The target is a pentapeptide repeat-containing protein from Chloroflexota.

Target sequence: MNDFTLEQIQEIVRKLERSQLSGANLSGSNLIRANLFGAFMNGADLHQANMRGANLGSAKLQQADLSEAKMDPVYLIRADLTGANLQNANLQNAVMYEANLTDANMRNTYLINTRLNGSNLRNADLSGAVMDSADLKRADLRGANLQNANLQNTDLTNTKYDRDTQWPKNFDPETAGAILITMSK

Starting binder: MKLELEDLSKKSQKNVKNYISSFSGINTLEQYEHVAEFIAEQFGFPLDDLGYTDEEIKELVEEYIKEVSQ

All structures and binding effects described here are computed predictions, not measurements.

## Step 1: F23W/F38W

Two binder phenylalanines become tryptophan: Phe23, in a loop against target Phe37, and Phe38, in helix 2 against target Val95. The variant ranks far worse than the starting design and has no reliable predicted placement on the target. The larger rings may not fit, though either change could be responsible.

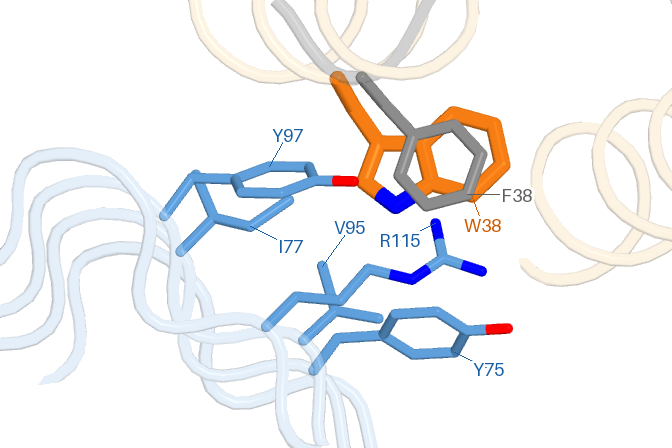
F38W overlaid on the earlier pose, with the old side chain gray, the new one orange, and target residues including Tyr75, Ile77 and Val95 blue. The close-ups each come from a single predicted structure, whose polar contacts are dashed; the discussion ignores those that don't recur across predictions.

## Step 2: S24Y/F38D

The binder's loop residue Ser24 hydrogen-bonds to target Asn35 and the backbone of target Arg14, while binder Phe38 covers target Val95. Predicted binding is greatly reduced from the start, and no clear binding mode emerges. Tyrosine probably cannot reproduce serine's close hydrogen bonds, and aspartate would put a charge against a nonpolar surface.

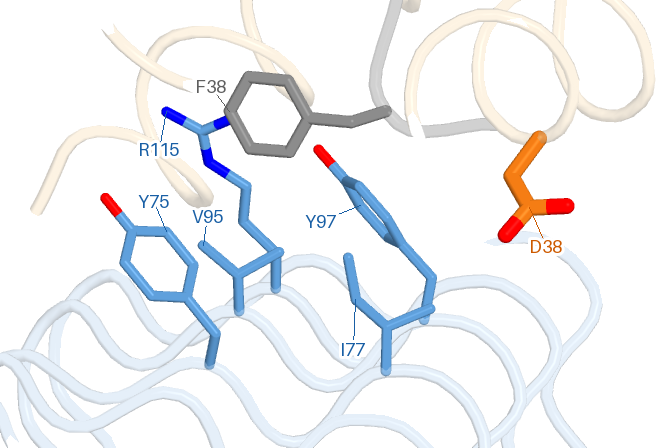
F38D overlaid on the earlier pose, near target Tyr75, Ile77 and Val95.

## Step 3: Q31L/E41D

Both changes fall in binder helix 2. Gln31 touches target Phe37, and Glu41 lies against target Tyr97, hydrogen-bonds to target Asn117 and forms a salt bridge with target Arg138. The pair scores far below the start, with its position on the target uncertain. Aspartate keeps the charge but may be too short for those partners; leucine's effect cannot be separated out.

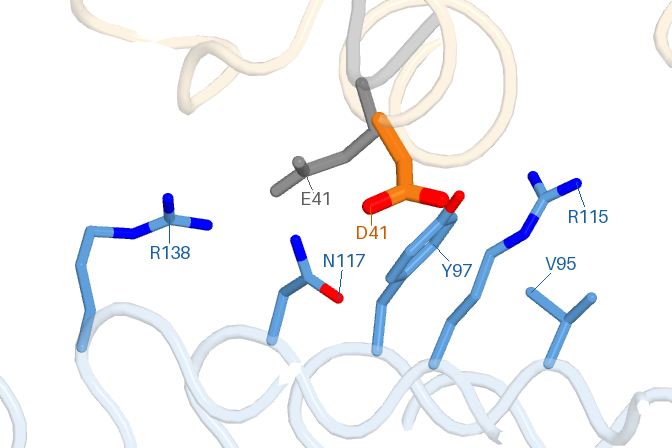
E41D overlaid on the earlier pose, near target Tyr97, Asn117 and Arg138.

## Step 4: E30I/F38L

Binder Glu30, in helix 2, reaches the target through a salt bridge to Arg18, a hydrogen bond to Ser58 and packing against Phe37. Binder Phe38 rests on target Val95. The modelled interface deteriorates sharply from the start, leaving no dependable arrangement. Isoleucine cannot make glutamate's polar contacts, and leucine may cover less surface than the ring.

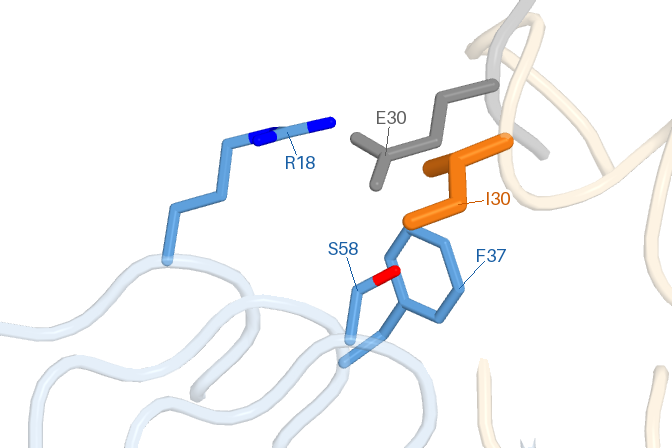
E30I overlaid on the earlier pose, beside target Arg18, Phe37 and Ser58.

## Step 5: S21Y/Q31L

Binder Ser21, in helix 1, has no consistent target contact, whereas binder Gln31 leans on target Phe37. This variant ranks far worse than the start and cannot be placed with confidence. Q31L also appears in step 3, which casts suspicion on it, but a bulky tyrosine at binder position 21 could be disruptive too.

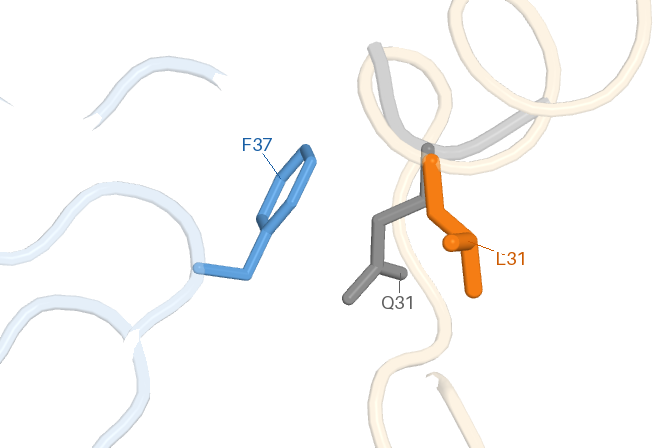
Q31L overlaid on the earlier pose, next to target Phe37.

## Step 6: E30D/H34R

Binder His34, in helix 2, nestles among target Phe37, Gly57, Ser58, Ile77 and Arg78. Like binder Glu30, it hydrogen-bonds to target Ser58. Predicted binding is much reduced relative to the start, with no convincing complex. An arginine here may be crowded and repelled by target Arg78, while aspartate may fall short of glutamate's partners.

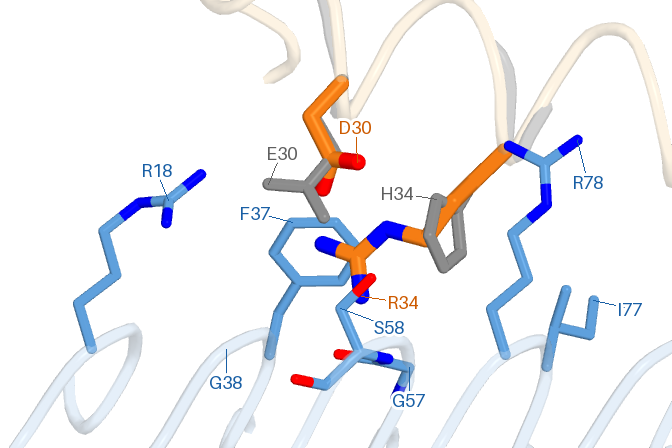
E30D/H34R overlaid on the earlier pose, with target Arg18, Phe37, Ser58 and Arg78.

## Step 7: Y19W/F38P

Binder Tyr19, in helix 1, lies against target Tyr75 and Ile77, and binder Phe38 meets target Val95. The result scores far below the start, and the binding mode is unresolved. Proline lacks the backbone NH that a helix relies on and probably distorts helix 2, so this says little about the tryptophan.

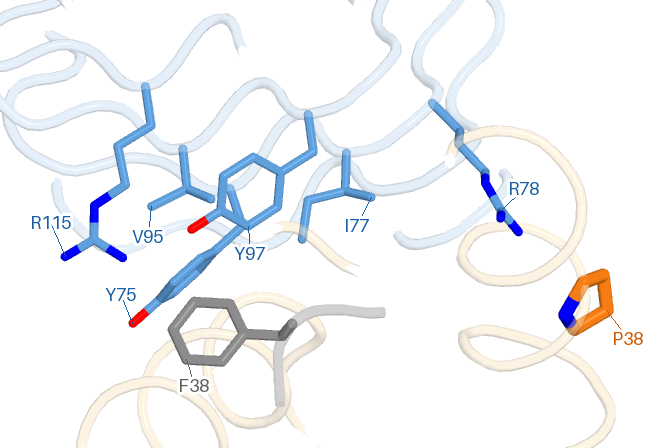
F38P overlaid on the earlier pose, near target Tyr75, Ile77 and Val95.

## Step 8: Y19E/E30A

These changes replace binder Tyr19, on target Tyr75 and Ile77, and binder Glu30, on target Arg18, Phe37 and Ser58. Compared with the start, the modelled interface deteriorates badly, and no trustworthy placement remains. Glutamate is probably a poor substitute for aromatic packing, and alanine offers neither a charge nor a side-chain hydrogen bond.

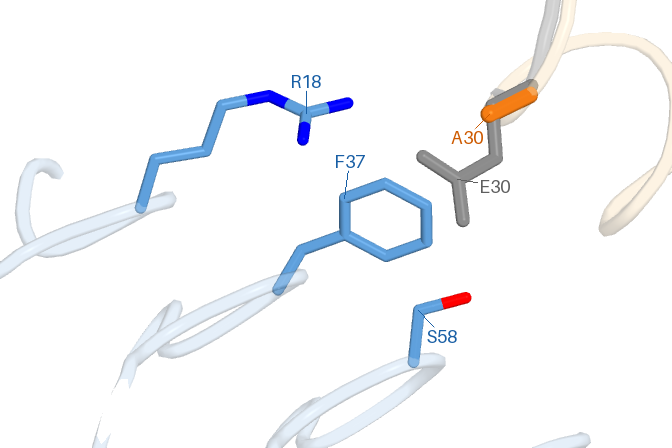
E30A overlaid on the earlier pose, beside target Arg18, Phe37 and Ser58.

## Step 9: H34I/E41V

Branched hydrophobic residues replace binder His34, which hydrogen-bonds to target Ser58, and binder Glu41, which engages target Tyr97, Asn117 and Arg138. The design ranks far worse than the start.

Binder Ile34 still touches target Phe37, Gly57, Ile77 and Arg78 but loses Ser58. Binder Val41 keeps only target Tyr97. The missing hydrogen bonds and salt bridge are the likely cost, suggesting that packing alone is not enough at one or both positions.

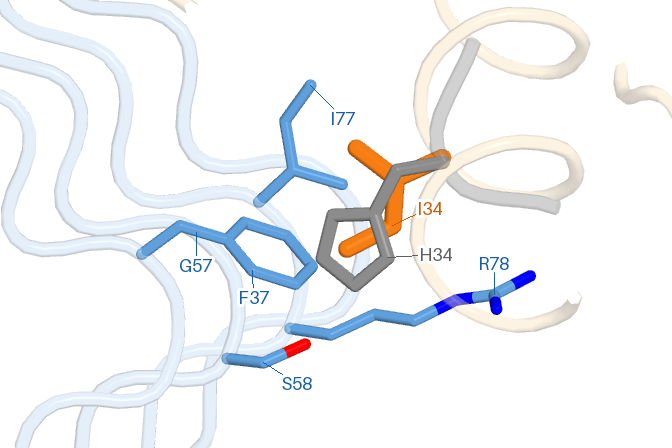
H34I among target Phe37, Gly57, Ser58, Ile77 and Arg78.

## Step 10: F23Q/S24N

In the binder's loop, Phe23 contacts target Phe37, and Ser24 bonds to target Asn35 and the Arg14 backbone. The variant scores far below the start, without a well-defined complex. Glutamine gives up the contact between aromatic rings, and asparagine, although polar, may hold its hydrogen-bonding groups at an unsuitable distance.

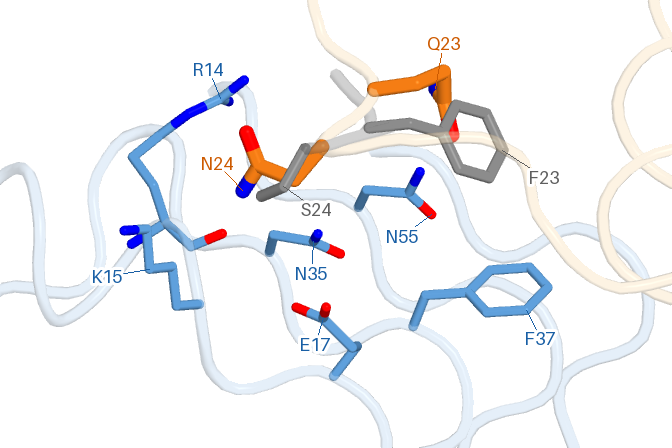
F23Q/S24N overlaid on the earlier pose, near target Arg14, Asn35 and Phe37.

## Step 11: S22H/E37K

Binder Ser22, in helix 1, hydrogen-bonds to target Asn55 and touches target Tyr75. Binder Glu37, in helix 2, forms a salt bridge with target Arg78 and lies against target Tyr97 and the like-charged Glu98. Predicted binding is greatly reduced from the start, and the placement becomes unreliable. Histidine may crowd the serine's site, and lysine could be repelled by target Arg78 even if it suits Glu98.

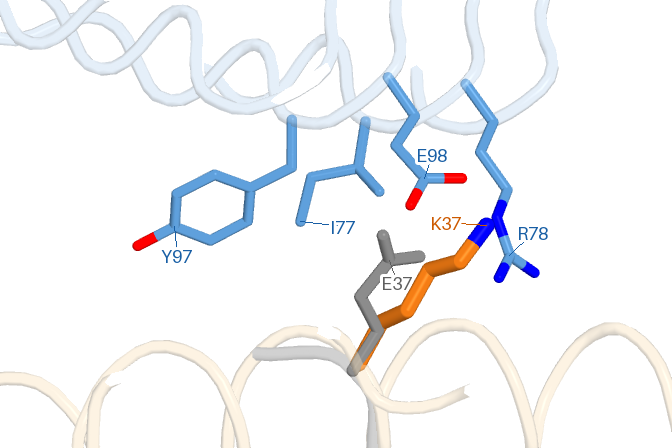
E37K overlaid on the earlier pose, near target Arg78, Tyr97 and Glu98.

## Step 12: Y19G/F38M

This step replaces the rings of binder Tyr19, on target Tyr75 and Ile77, and binder Phe38, on target Val95. It ranks far worse than the start and yields no credible docking arrangement. Glycine removes the side chain and may loosen helix 1, while flexible methionine may not pack as phenylalanine does.

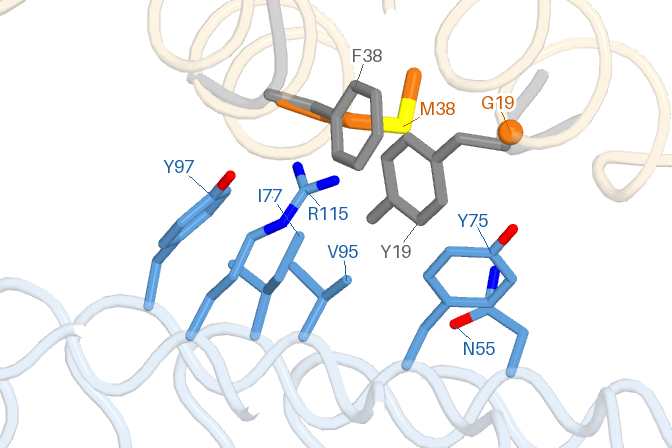
Y19G/F38M overlaid on the earlier pose, with target Tyr75, Ile77 and Val95.

## Step 13: L5F/Q42E

Binder Leu5 sits in a loop with no regular target contact, and binder Gln42, in helix 2, hydrogen-bonds to target Tyr97. The variant scores above the start and becomes the best design so far, so both changes carry forward.

Binder Glu42 trades that hydrogen bond for a salt bridge with target Arg115, while binder Phe5 makes no steady contact. The new charge pair is the likelier explanation, although the two changes are not tested separately.

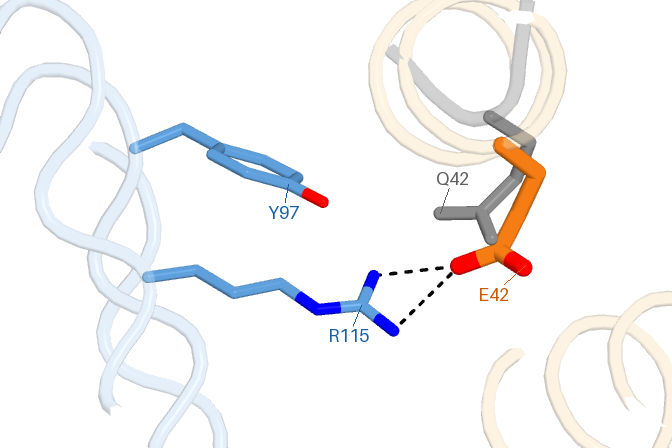
Q42E with target Tyr97 and Arg115.

## Step 14: E4K/S24T

Both positions are in binder loops. Glu4 has no consistent target partner, and Ser24 hydrogen-bonds to target Asn35 and the Arg14 backbone. Predicted binding is improved over the step 13 design, and both changes are kept.

Binder Thr24 preserves serine's hydrogen bonds, and the backbone of binder Ser22 gains one to target Arg14. Unlike tyrosine or asparagine, threonine keeps a hydroxyl at serine's reach, and its methyl group may steady the loop. Binder Lys4 has no steady target contact, but an indirect contribution remains possible.

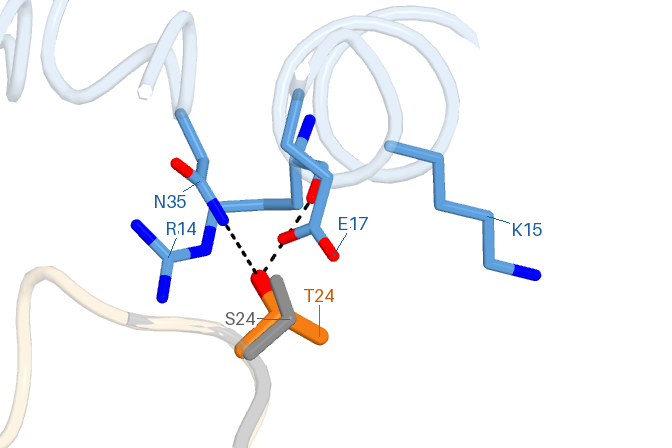
S24T with target Arg14, Lys15, Glu17 and Asn35.

## Step 15: F38W/E41K

In the best design so far, binder Phe38 touches target Tyr75 and Val95, and binder Glu41 still engages target Tyr97, Asn117 and Arg138. With both replaced, the modelled interface deteriorates severely, and the binder has no reliable position. Lysine would face target Arg138 with a like charge, and tryptophan may be too bulky, as suspected in step 1.

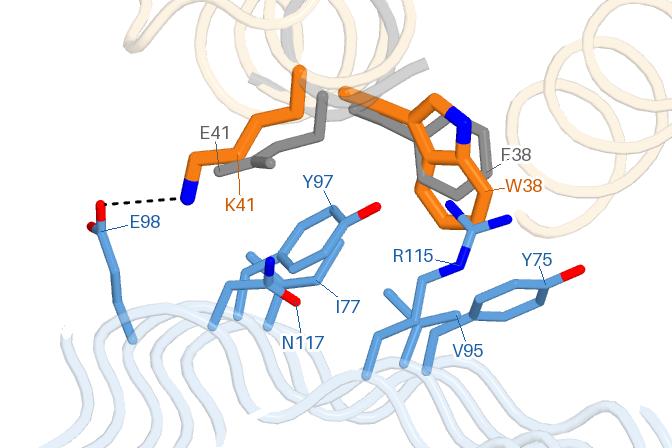
F38W/E41K with target Tyr75, Val95, Tyr97 and Asn117.

## Step 16: Y19Q/E37Y

Binder Tyr19 rests on target Tyr75 and Ile77. Binder Glu37 pairs with target Arg78 and touches target Tyr97, close to Glu98. The variant ranks far worse than the step 14 design.

Binder Gln19 only grazes target Asn55 and Tyr75, while binder Tyr37 lies against target Ile77 and Tyr97. Elsewhere, binder His34 loses contact with target Arg78, and binder Glu41 loses its hydrogen bond to target Asn117. Weaker packing from helix 1, a shift of helix 2 around the new ring, or both could explain this.

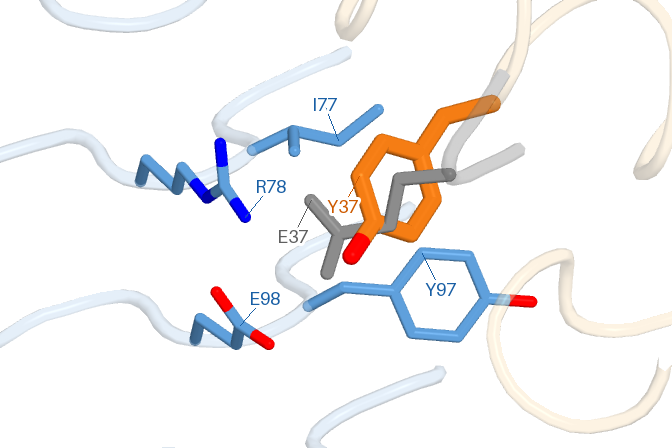
E37Y with target Ile77, Arg78, Tyr97 and Glu98.

## Step 17: E37I/P46A

Binder Glu37, salt-bridged to target Arg78 and beside target Tyr97 and Glu98, changes along with binder Pro46, a loop residue against target Arg138. The pair scores above the step 14 design, and both changes are kept.

Binder Ile37 fits against target Ile77, Arg78 and Tyr97, binder Ala46 still touches target Arg138, and binder Phe38 gains contact with target Ile77. Compact nonpolar packing and relief of the repulsion from target Glu98 may outweigh the lost salt bridge, though the alanine could also contribute.

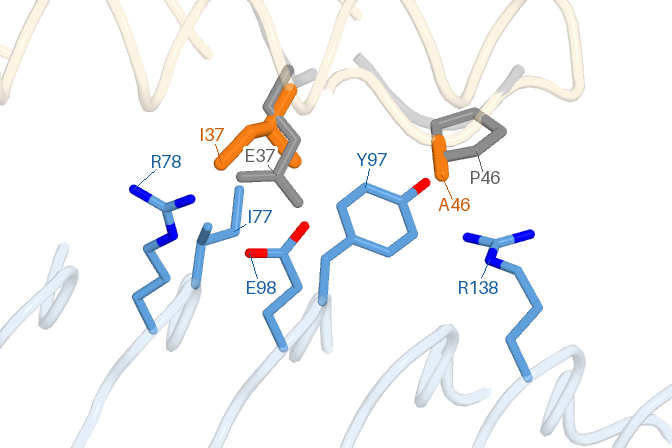
E37I/P46A with target Ile77, Arg78, Tyr97, Glu98 and Arg138.

## What this target wants from a binder

The best design overall comes from step 17 and carries E4K/L5F/S24T/E37I/Q42E/P46A. It ranks far better than the start, and its interface is predicted with confidence.

Final binder: MKLKFEDLSKKSQKNVKNYISSFTGINTLEQYEHVAIFIAEEFGFALDDLGYTDEEIKELVEEYIKEVSQ

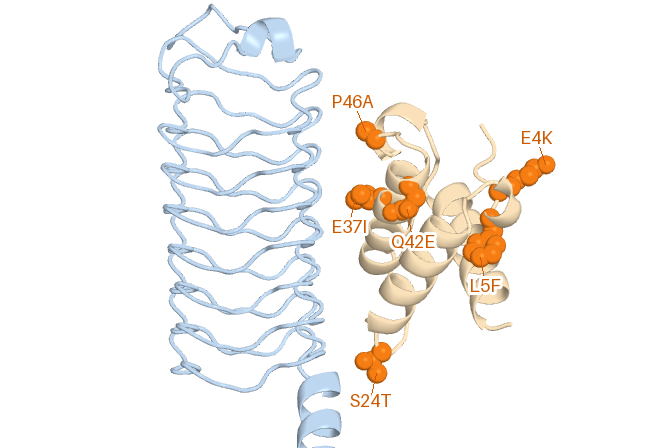
The final complex, with the target pale blue, the binder pale orange, and side chains that differ from the start as orange spheres.

Every step makes two changes, so preferences at single positions are inferences. The predictions favor keeping the binder's aromatic residues on the target's exposed nonpolar surface: Tyr19 and Phe38 over the patch formed by target Tyr75, Ile77 and Val95, and Phe23 on target Phe37. Binder Gln31 also stays against target Phe37, and compact, hydrophobic isoleucine appears to suit binder position 37.

Around that packing, they favor polar side chains of matching reach. Binder Ser22 and Thr24 offer small hydroxyl-bearing side chains to target Asn55 and Asn35, respectively, while the binder backbone at positions 21 to 23 hydrogen-bonds to target Arg14. Binder Glu30 and His34 both bond to target Ser58. Glutamates at binder positions 33, 41 and 42 pair with target Arg78, Arg138 and Arg115, respectively.

The predictions disfavor variants that enlarge or remove the binder's interface rings, put bulky residues at positions 22 or 24, shorten or neutralize Glu30 or Glu41, or replace His34. They also argue against proline within helix 2 and against positive charges facing the target's arginines.